# Side-chain swaps in a minibinder against a DUF1801 protein

Our target was a DUF1801 domain-containing protein from Flavobacteriaceae.

Target sequence: MKPAEEYILKQEESLRSILLYLQVLIEANFSEAELLYKWKLPFYYLNNKPLCYFNATKKGFVDVGFYAKTNLKKYNEFLVSEKRKAVKSLRYYRVEDINEEILVCVLLEAYNIRLL

Starting minibinder: MVSLKGKSIEEKREIFRAFIERLKNAGEKRDDLLMAFFPSMNEDDASLFMALVKKMIDDDMRAEVLDVLMRFSFEGGGSNQ

Every structure here came from a model, and every effect on binding was predicted from those structures rather than measured.

## 1. Tryptophan in place of Phe74

We began with tryptophan in place of the binder's Phe74, a helix 4 residue that rested against the target's Pro50, Tyr67 and Arg114. Of the two, the starting design and this variant, neither was predicted to be the better binder, so the start remained the running best.

The larger ring kept those neighbours, reached the target's Lys49 and Tyr111, and hydrogen-bonded to its Pro50 backbone. Evidently, touching more of the target was not enough.

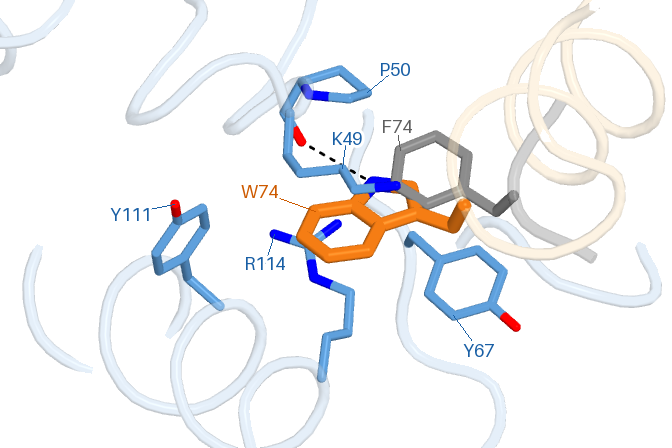
Tryptophan (orange) in place of the binder's Phe74 (gray), with target residues Lys49, Pro50, Tyr67, Tyr111 and Arg114 in blue. Dashes in these pictures mark polar contacts in a single prediction; the text counts only contacts that most of the models share.

## 2. Glycine in place of Ala51, valine in place of Ile57

Next came a pair of swaps. The binder's Ala51, on helix 3, grazed the target's Lys40, while its Ile57 sat in a loop without a lasting target contact. Predicted binding after this step was greatly improved, and both swaps entered the running best.

Neither position gained a contact. Elsewhere, though, binder Ser47 hydrogen-bonded to the backbone of target Trp39, and binder Asp59 settled against target Lys58. Smaller side chains may have let the binder seat better, but we could not credit either swap alone.

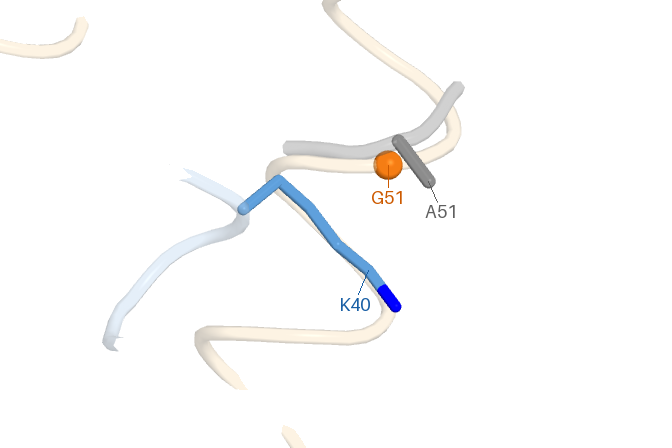
Glycine in place of the binder's Ala51, with the target's Lys40.

## 3. Lysine in place of Glu43, glutamate in place of Met50

Both of these helix 3 residues engaged the target's Trp39, Glu43 through a hydrogen bond and Met50 by lying against it. Together, the swaps seemed to diminish predicted affinity severely, and they were dropped.

The variant could not be placed reliably on the target, so there were no contacts to read. A charge where a greasy side chain had met tryptophan was a plausible cost, as was the charge reversal at position 43.

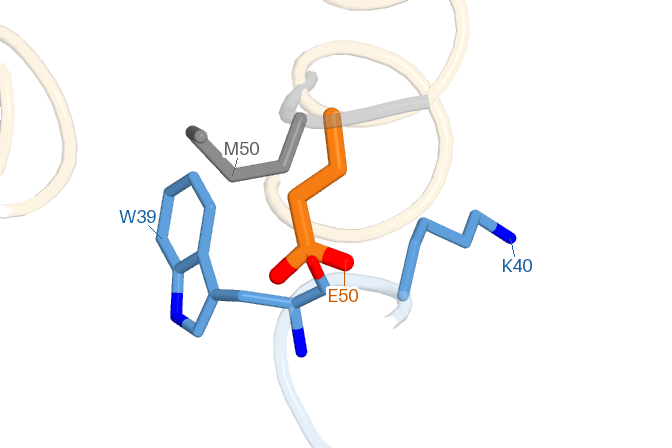
Glutamate in place of the binder's Met50, with the target's Trp39 and Lys40.

## 4. Leucine in place of Met50

This step changed Met50 alone, offering the target's Trp39 a different hydrophobic partner. The leucine variant was predicted to bind far less tightly than the running best, so methionine stayed.

Leucine still met Trp39, and binder Ser47 now touched target Lys40. But the binder lost its Glu43 hydrogen bond to Trp39 and the packing of its Asp59 against target Lys58. Perhaps flexible, unbranched methionine fitted in a way that branched leucine could not copy.

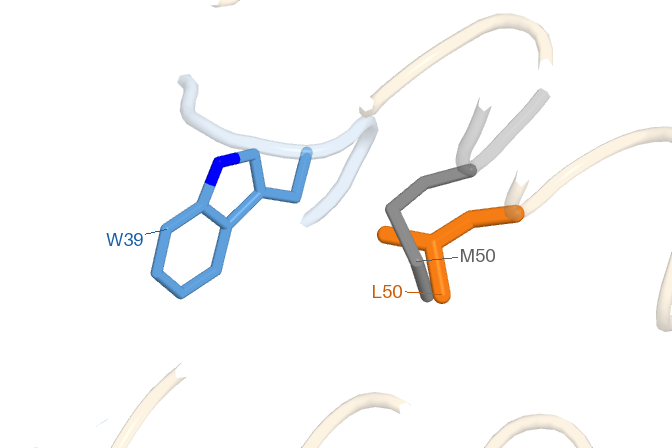
Leucine in place of the binder's Met50, with the target's Trp39.

## 5. Tyrosine in place of Ala63

Back on helix 4, the binder's Ala63 only brushed the target's Arg84. The binder with tyrosine there was predicted to underperform the running best by a wide margin, and it was set aside.

Tyrosine lay against the target's Asn55 and hydrogen-bonded to its Asp63. Those contacts looked useful and did not explain the loss, though the ring may have been too bulky for this polar spot.

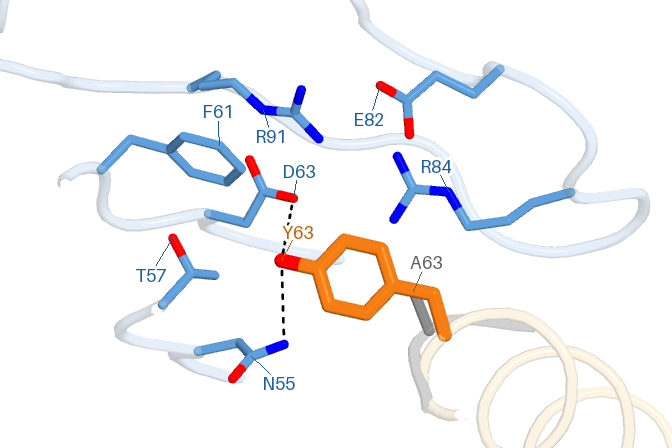
Tyrosine in place of the binder's Ala63, with target residues including Asn55, Asp63 and Arg84.

## 6. Tyrosine in place of Arg62, arginine in place of Asp67

The binder's Arg62 lightly touched the target's Trp39, Lys40, Leu41 and Asn55. Its Asp67 nestled against the target loop from Arg84 to Val87, hydrogen-bonding to the backbone of Lys85, Ala86 and Val87. The takeaway for this pair was that modelled binding deteriorated sharply, and neither swap was kept.

The binder shifted, with the tyrosine on target Leu41 and the arginine on target Tyr67 and Val87. The loop hydrogen bonds vanished, as did a salt bridge from binder Asp31 to target Lys85. Aspartate accepts hydrogen bonds from backbone amides and arginine's side chain cannot, which offered a likely reason, although the tyrosine may have shared the blame.

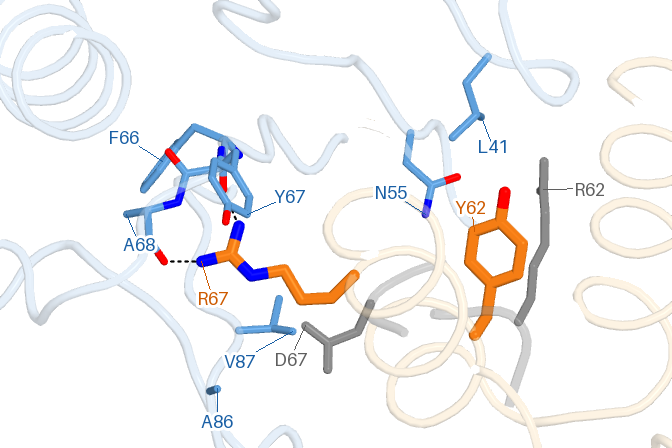
Tyrosine in place of the binder's Arg62 and arginine in place of its Asp67, with target residues including Leu41, Asn55, Tyr67 and Val87.

## 7. Tyrosine in place of Phe74

This swap added a hydroxyl to the binder ring that faced the target's Pro50, Tyr67 and Arg114. Between the running best and the variant, the prediction favored neither, and phenylalanine stayed.

Tyrosine kept the contacts with target Pro50 and Tyr67, though not Arg114. Its hydroxyl found no hydrogen-bond partner on the target, and so probably had little to add.

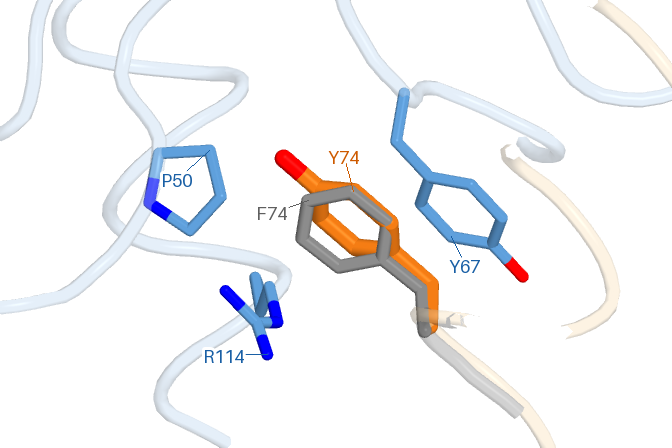
Tyrosine in place of the binder's Phe74, with the target's Pro50, Tyr67 and Arg114.

## 8. Leucine in place of Phe74

Against that same patch, the binder next traded its aromatic ring for a smaller aliphatic side chain. Binding after this swap was improved, by prediction, and leucine joined the running best.

Leucine rested on the target's Pro50 and Tyr67. Binder Glu64 and Arg71 gained contacts with target Lys83 and Lys85, respectively, while binder Met70 left target Tyr53 and binder Asp59 eased off target Lys58. A compact side chain may have let helix 4 settle more comfortably than any of the rings had.

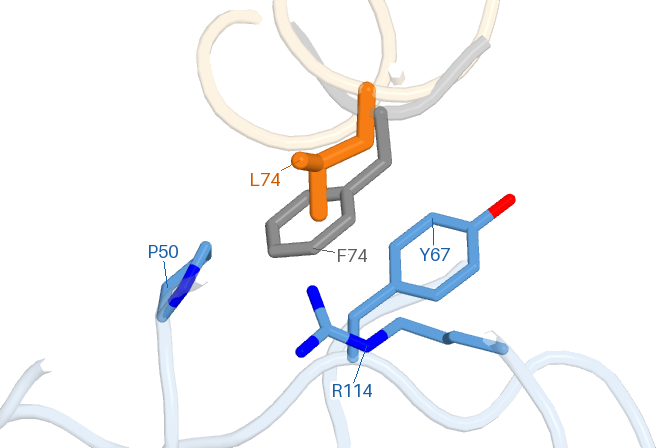
Leucine in place of the binder's Phe74, with the target's Pro50, Tyr67 and Arg114.

## 9. Histidine in place of Arg62

By now, the binder's Arg62 was hydrogen-bonded to the target's Asn55. Histidine in its place seemed to enhance predicted affinity, giving us a new running best.

Histidine itself only skimmed Asn55. Meanwhile, binder Lys54 formed hydrogen bonds to target Asn55, to the backbone of target Ala56 and, through its own backbone, to target Lys58. Removing a long, positive side chain near the target's lysines may have eased crowding or repulsion, so the new bonds were not necessarily the cause.

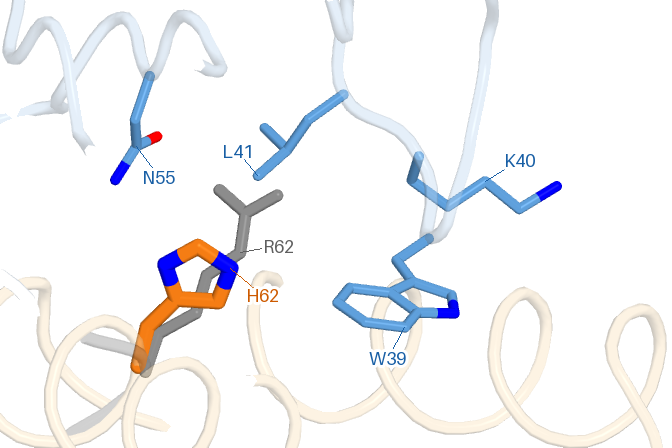
Histidine in place of the binder's Arg62, with the target's Trp39, Lys40, Leu41 and Asn55.

## 10. Tyrosine in place of Leu69

Leu69, on helix 4, was another binder residue leaning on the target's Trp39. The binder with tyrosine fell short of the running best in computed binding, so leucine stayed.

Tyrosine still touched Trp39, and the contacts gave no explanation. A larger, more polar ring may simply have fitted less well.

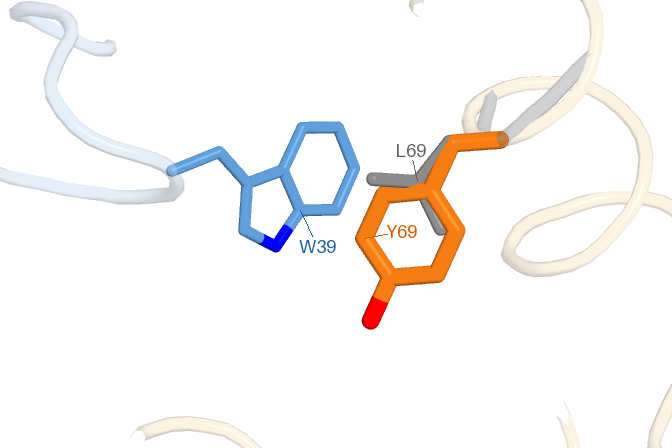
Tyrosine in place of the binder's Leu69, with the target's Trp39.

## 11. Threonine in place of Asp59

Early in helix 4, the binder's Asp59 lay against the target's Thr57, Lys58 and Lys59, hydrogen-bonding to the backbone of both lysines. The takeaway for threonine was that predicted binding held steady, and the running best was unchanged.

Threonine touched target Thr57 and Lys59 without those hydrogen bonds, and the backbones of binder Lys54 and Val57 let go of target Lys58. Such bonds may have been worth little because water could replace them.

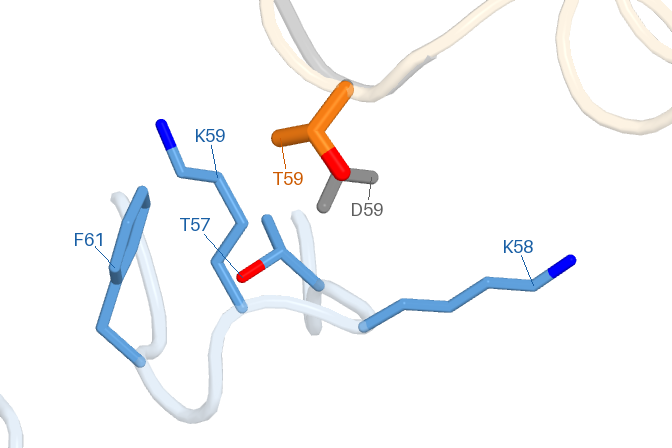
Threonine in place of the binder's Asp59, with the target's Thr57, Lys58, Lys59 and Phe61.

## 12. Lysine in place of Arg71

The binder's Arg71, on helix 4, touched the target's Lys85 and Ala86, putting two positive charges close together. Lysine seemed to leave modelled affinity intact, and it was not carried forward.

It kept the contact with target Ala86 but now sat near target Lys69, apparently exchanging one repulsion for another.

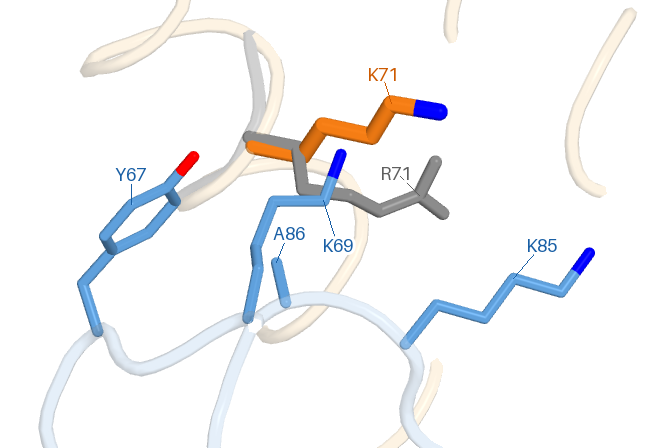
Lysine in place of the binder's Arg71, with the target's Tyr67, Lys69, Lys85 and Ala86.

## 13. Leucine in place of Ser47

On helix 3, the binder's Ser47 hydrogen-bonded to the backbone of the target's Trp39. The leucine variant was expected to bind less tightly than the running best, and serine stayed.

Leucine pressed against target Trp39 and Lys40, but the serine's hydrogen bond was gone, along with the one from binder Glu43 to Trp39. The extra hydrophobic contact probably failed to repay those losses.

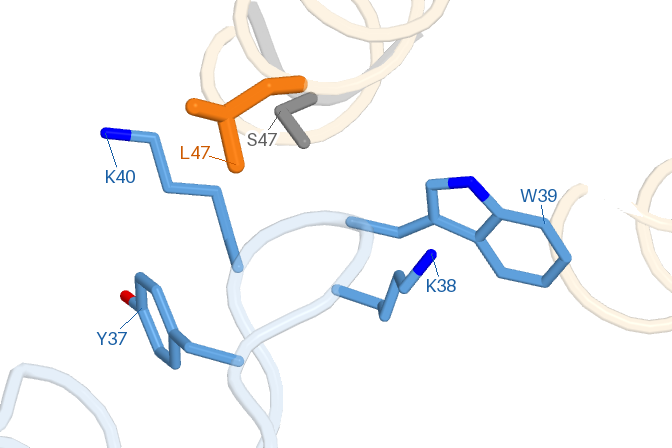
Leucine in place of the binder's Ser47, with the target's Tyr37, Lys38, Trp39 and Lys40.

## 14. Glutamate in place of Arg71

We returned to binder Arg71, beside the target's Lys85 and Ala86, this time with a charge reversal. Of the running best and the variant, neither emerged as the better predicted binder, so arginine remained.

Glutamate still touched target Ala86 and formed a salt bridge with target Lys69. With arginine, lysine and glutamate faring alike, charge here appeared to matter little, perhaps because solvent screened it.

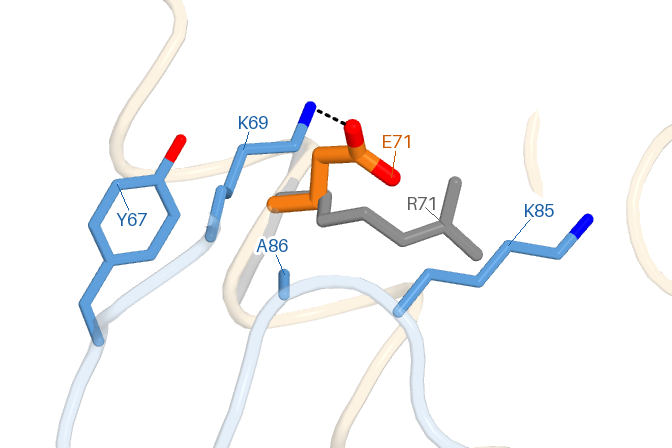
Glutamate in place of the binder's Arg71, with the target's Tyr67, Lys69, Lys85 and Ala86.

## 15. Isoleucine in place of Ala63, phenylalanine in place of Ser73

This step enlarged two small residues on helix 4: Ala63, which grazed the target's Arg84, and Ser73, which sat against the target's Trp39. The pair seemed to diminish computed affinity greatly, and it was dropped.

Isoleucine lay against Arg84 and phenylalanine against Trp39, while binder Glu64 and Arg71 lost their packing with target Lys83 and Lys85. The bulk may have disturbed how the helix sat. That would echo tyrosine at position 63, but either swap could have been responsible.

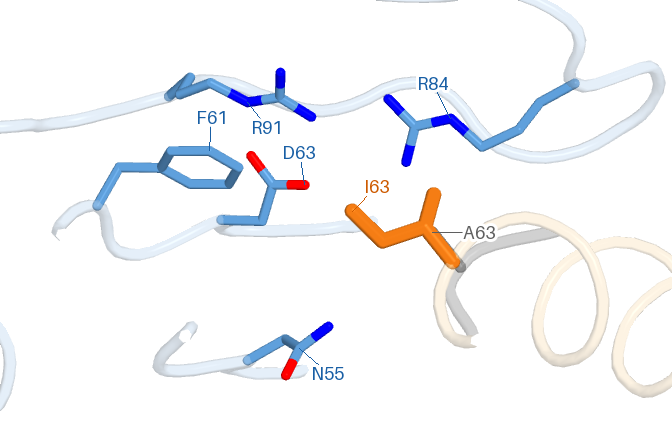
Isoleucine in place of the binder's Ala63, with the target's Asn55, Phe61, Asp63, Arg84 and Arg91.

## 16. Histidine in place of Lys54

The binder's Lys54, on helix 3, hydrogen-bonded to target Asn55 and Ala56 through its side chain and to target Lys58 through its backbone. The histidine variant was predicted to bind about as tightly as the running best, and lysine stayed.

Only the backbone bond survived, which suggested that lysine's side-chain bonds were dispensable.

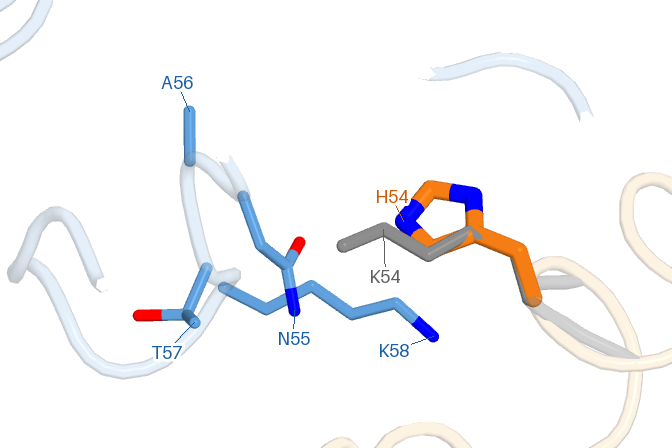
Histidine in place of the binder's Lys54, with the target's Asn55, Ala56, Thr57 and Lys58.

## What the predictions favored

The best design overall carried glycine in place of Ala51, valine in place of Ile57, histidine in place of Arg62 and leucine in place of Phe74. It was predicted to bind far better than the start, through a confidently modelled interface.

Final minibinder: MVSLKGKSIEEKREIFRAFIERLKNAGEKRDDLLMAFFPSMNEDDASLFMGLVKKMVDDDMHAEVLDVLMRFSLEGGGSNQ

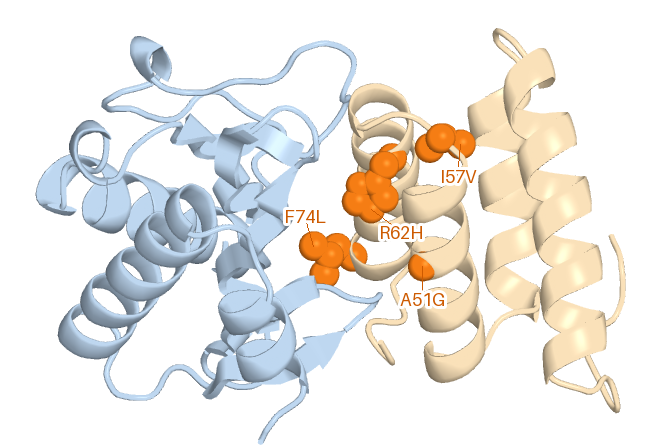
The whole final complex, with the target in pale blue, the binder in pale orange and the side chains that differ from the start as orange spheres.

So what did this target want? The predictions favored a close fit around its Trp39. The binder supplied hydrophobic Met50, Leu66, Leu69 and Met70, a small Ser73, and hydrogen bonds from Glu43 and Ser47. Methionine was preferred to leucine at position 50, leucine to tyrosine at 69, and serine to leucine at 47. A second likely anchor was binder Asp67, holding the target's backbone from Lys85 to Val87, although it was never swapped alone.

Elsewhere on the binder, the predictions favored compact side chains: leucine at 74 against the target's Pro50, Tyr67 and Arg114, histidine at 62, alanine at 63, and glycine at 51 together with valine at 57. Positions 54, 59 and 71 tolerated the polar alternatives tried. The things to avoid, by these predictions, were bulk at position 63, disturbing the packing and hydrogen bonds around the target's Trp39, and probably giving up the binder's aspartate at 67.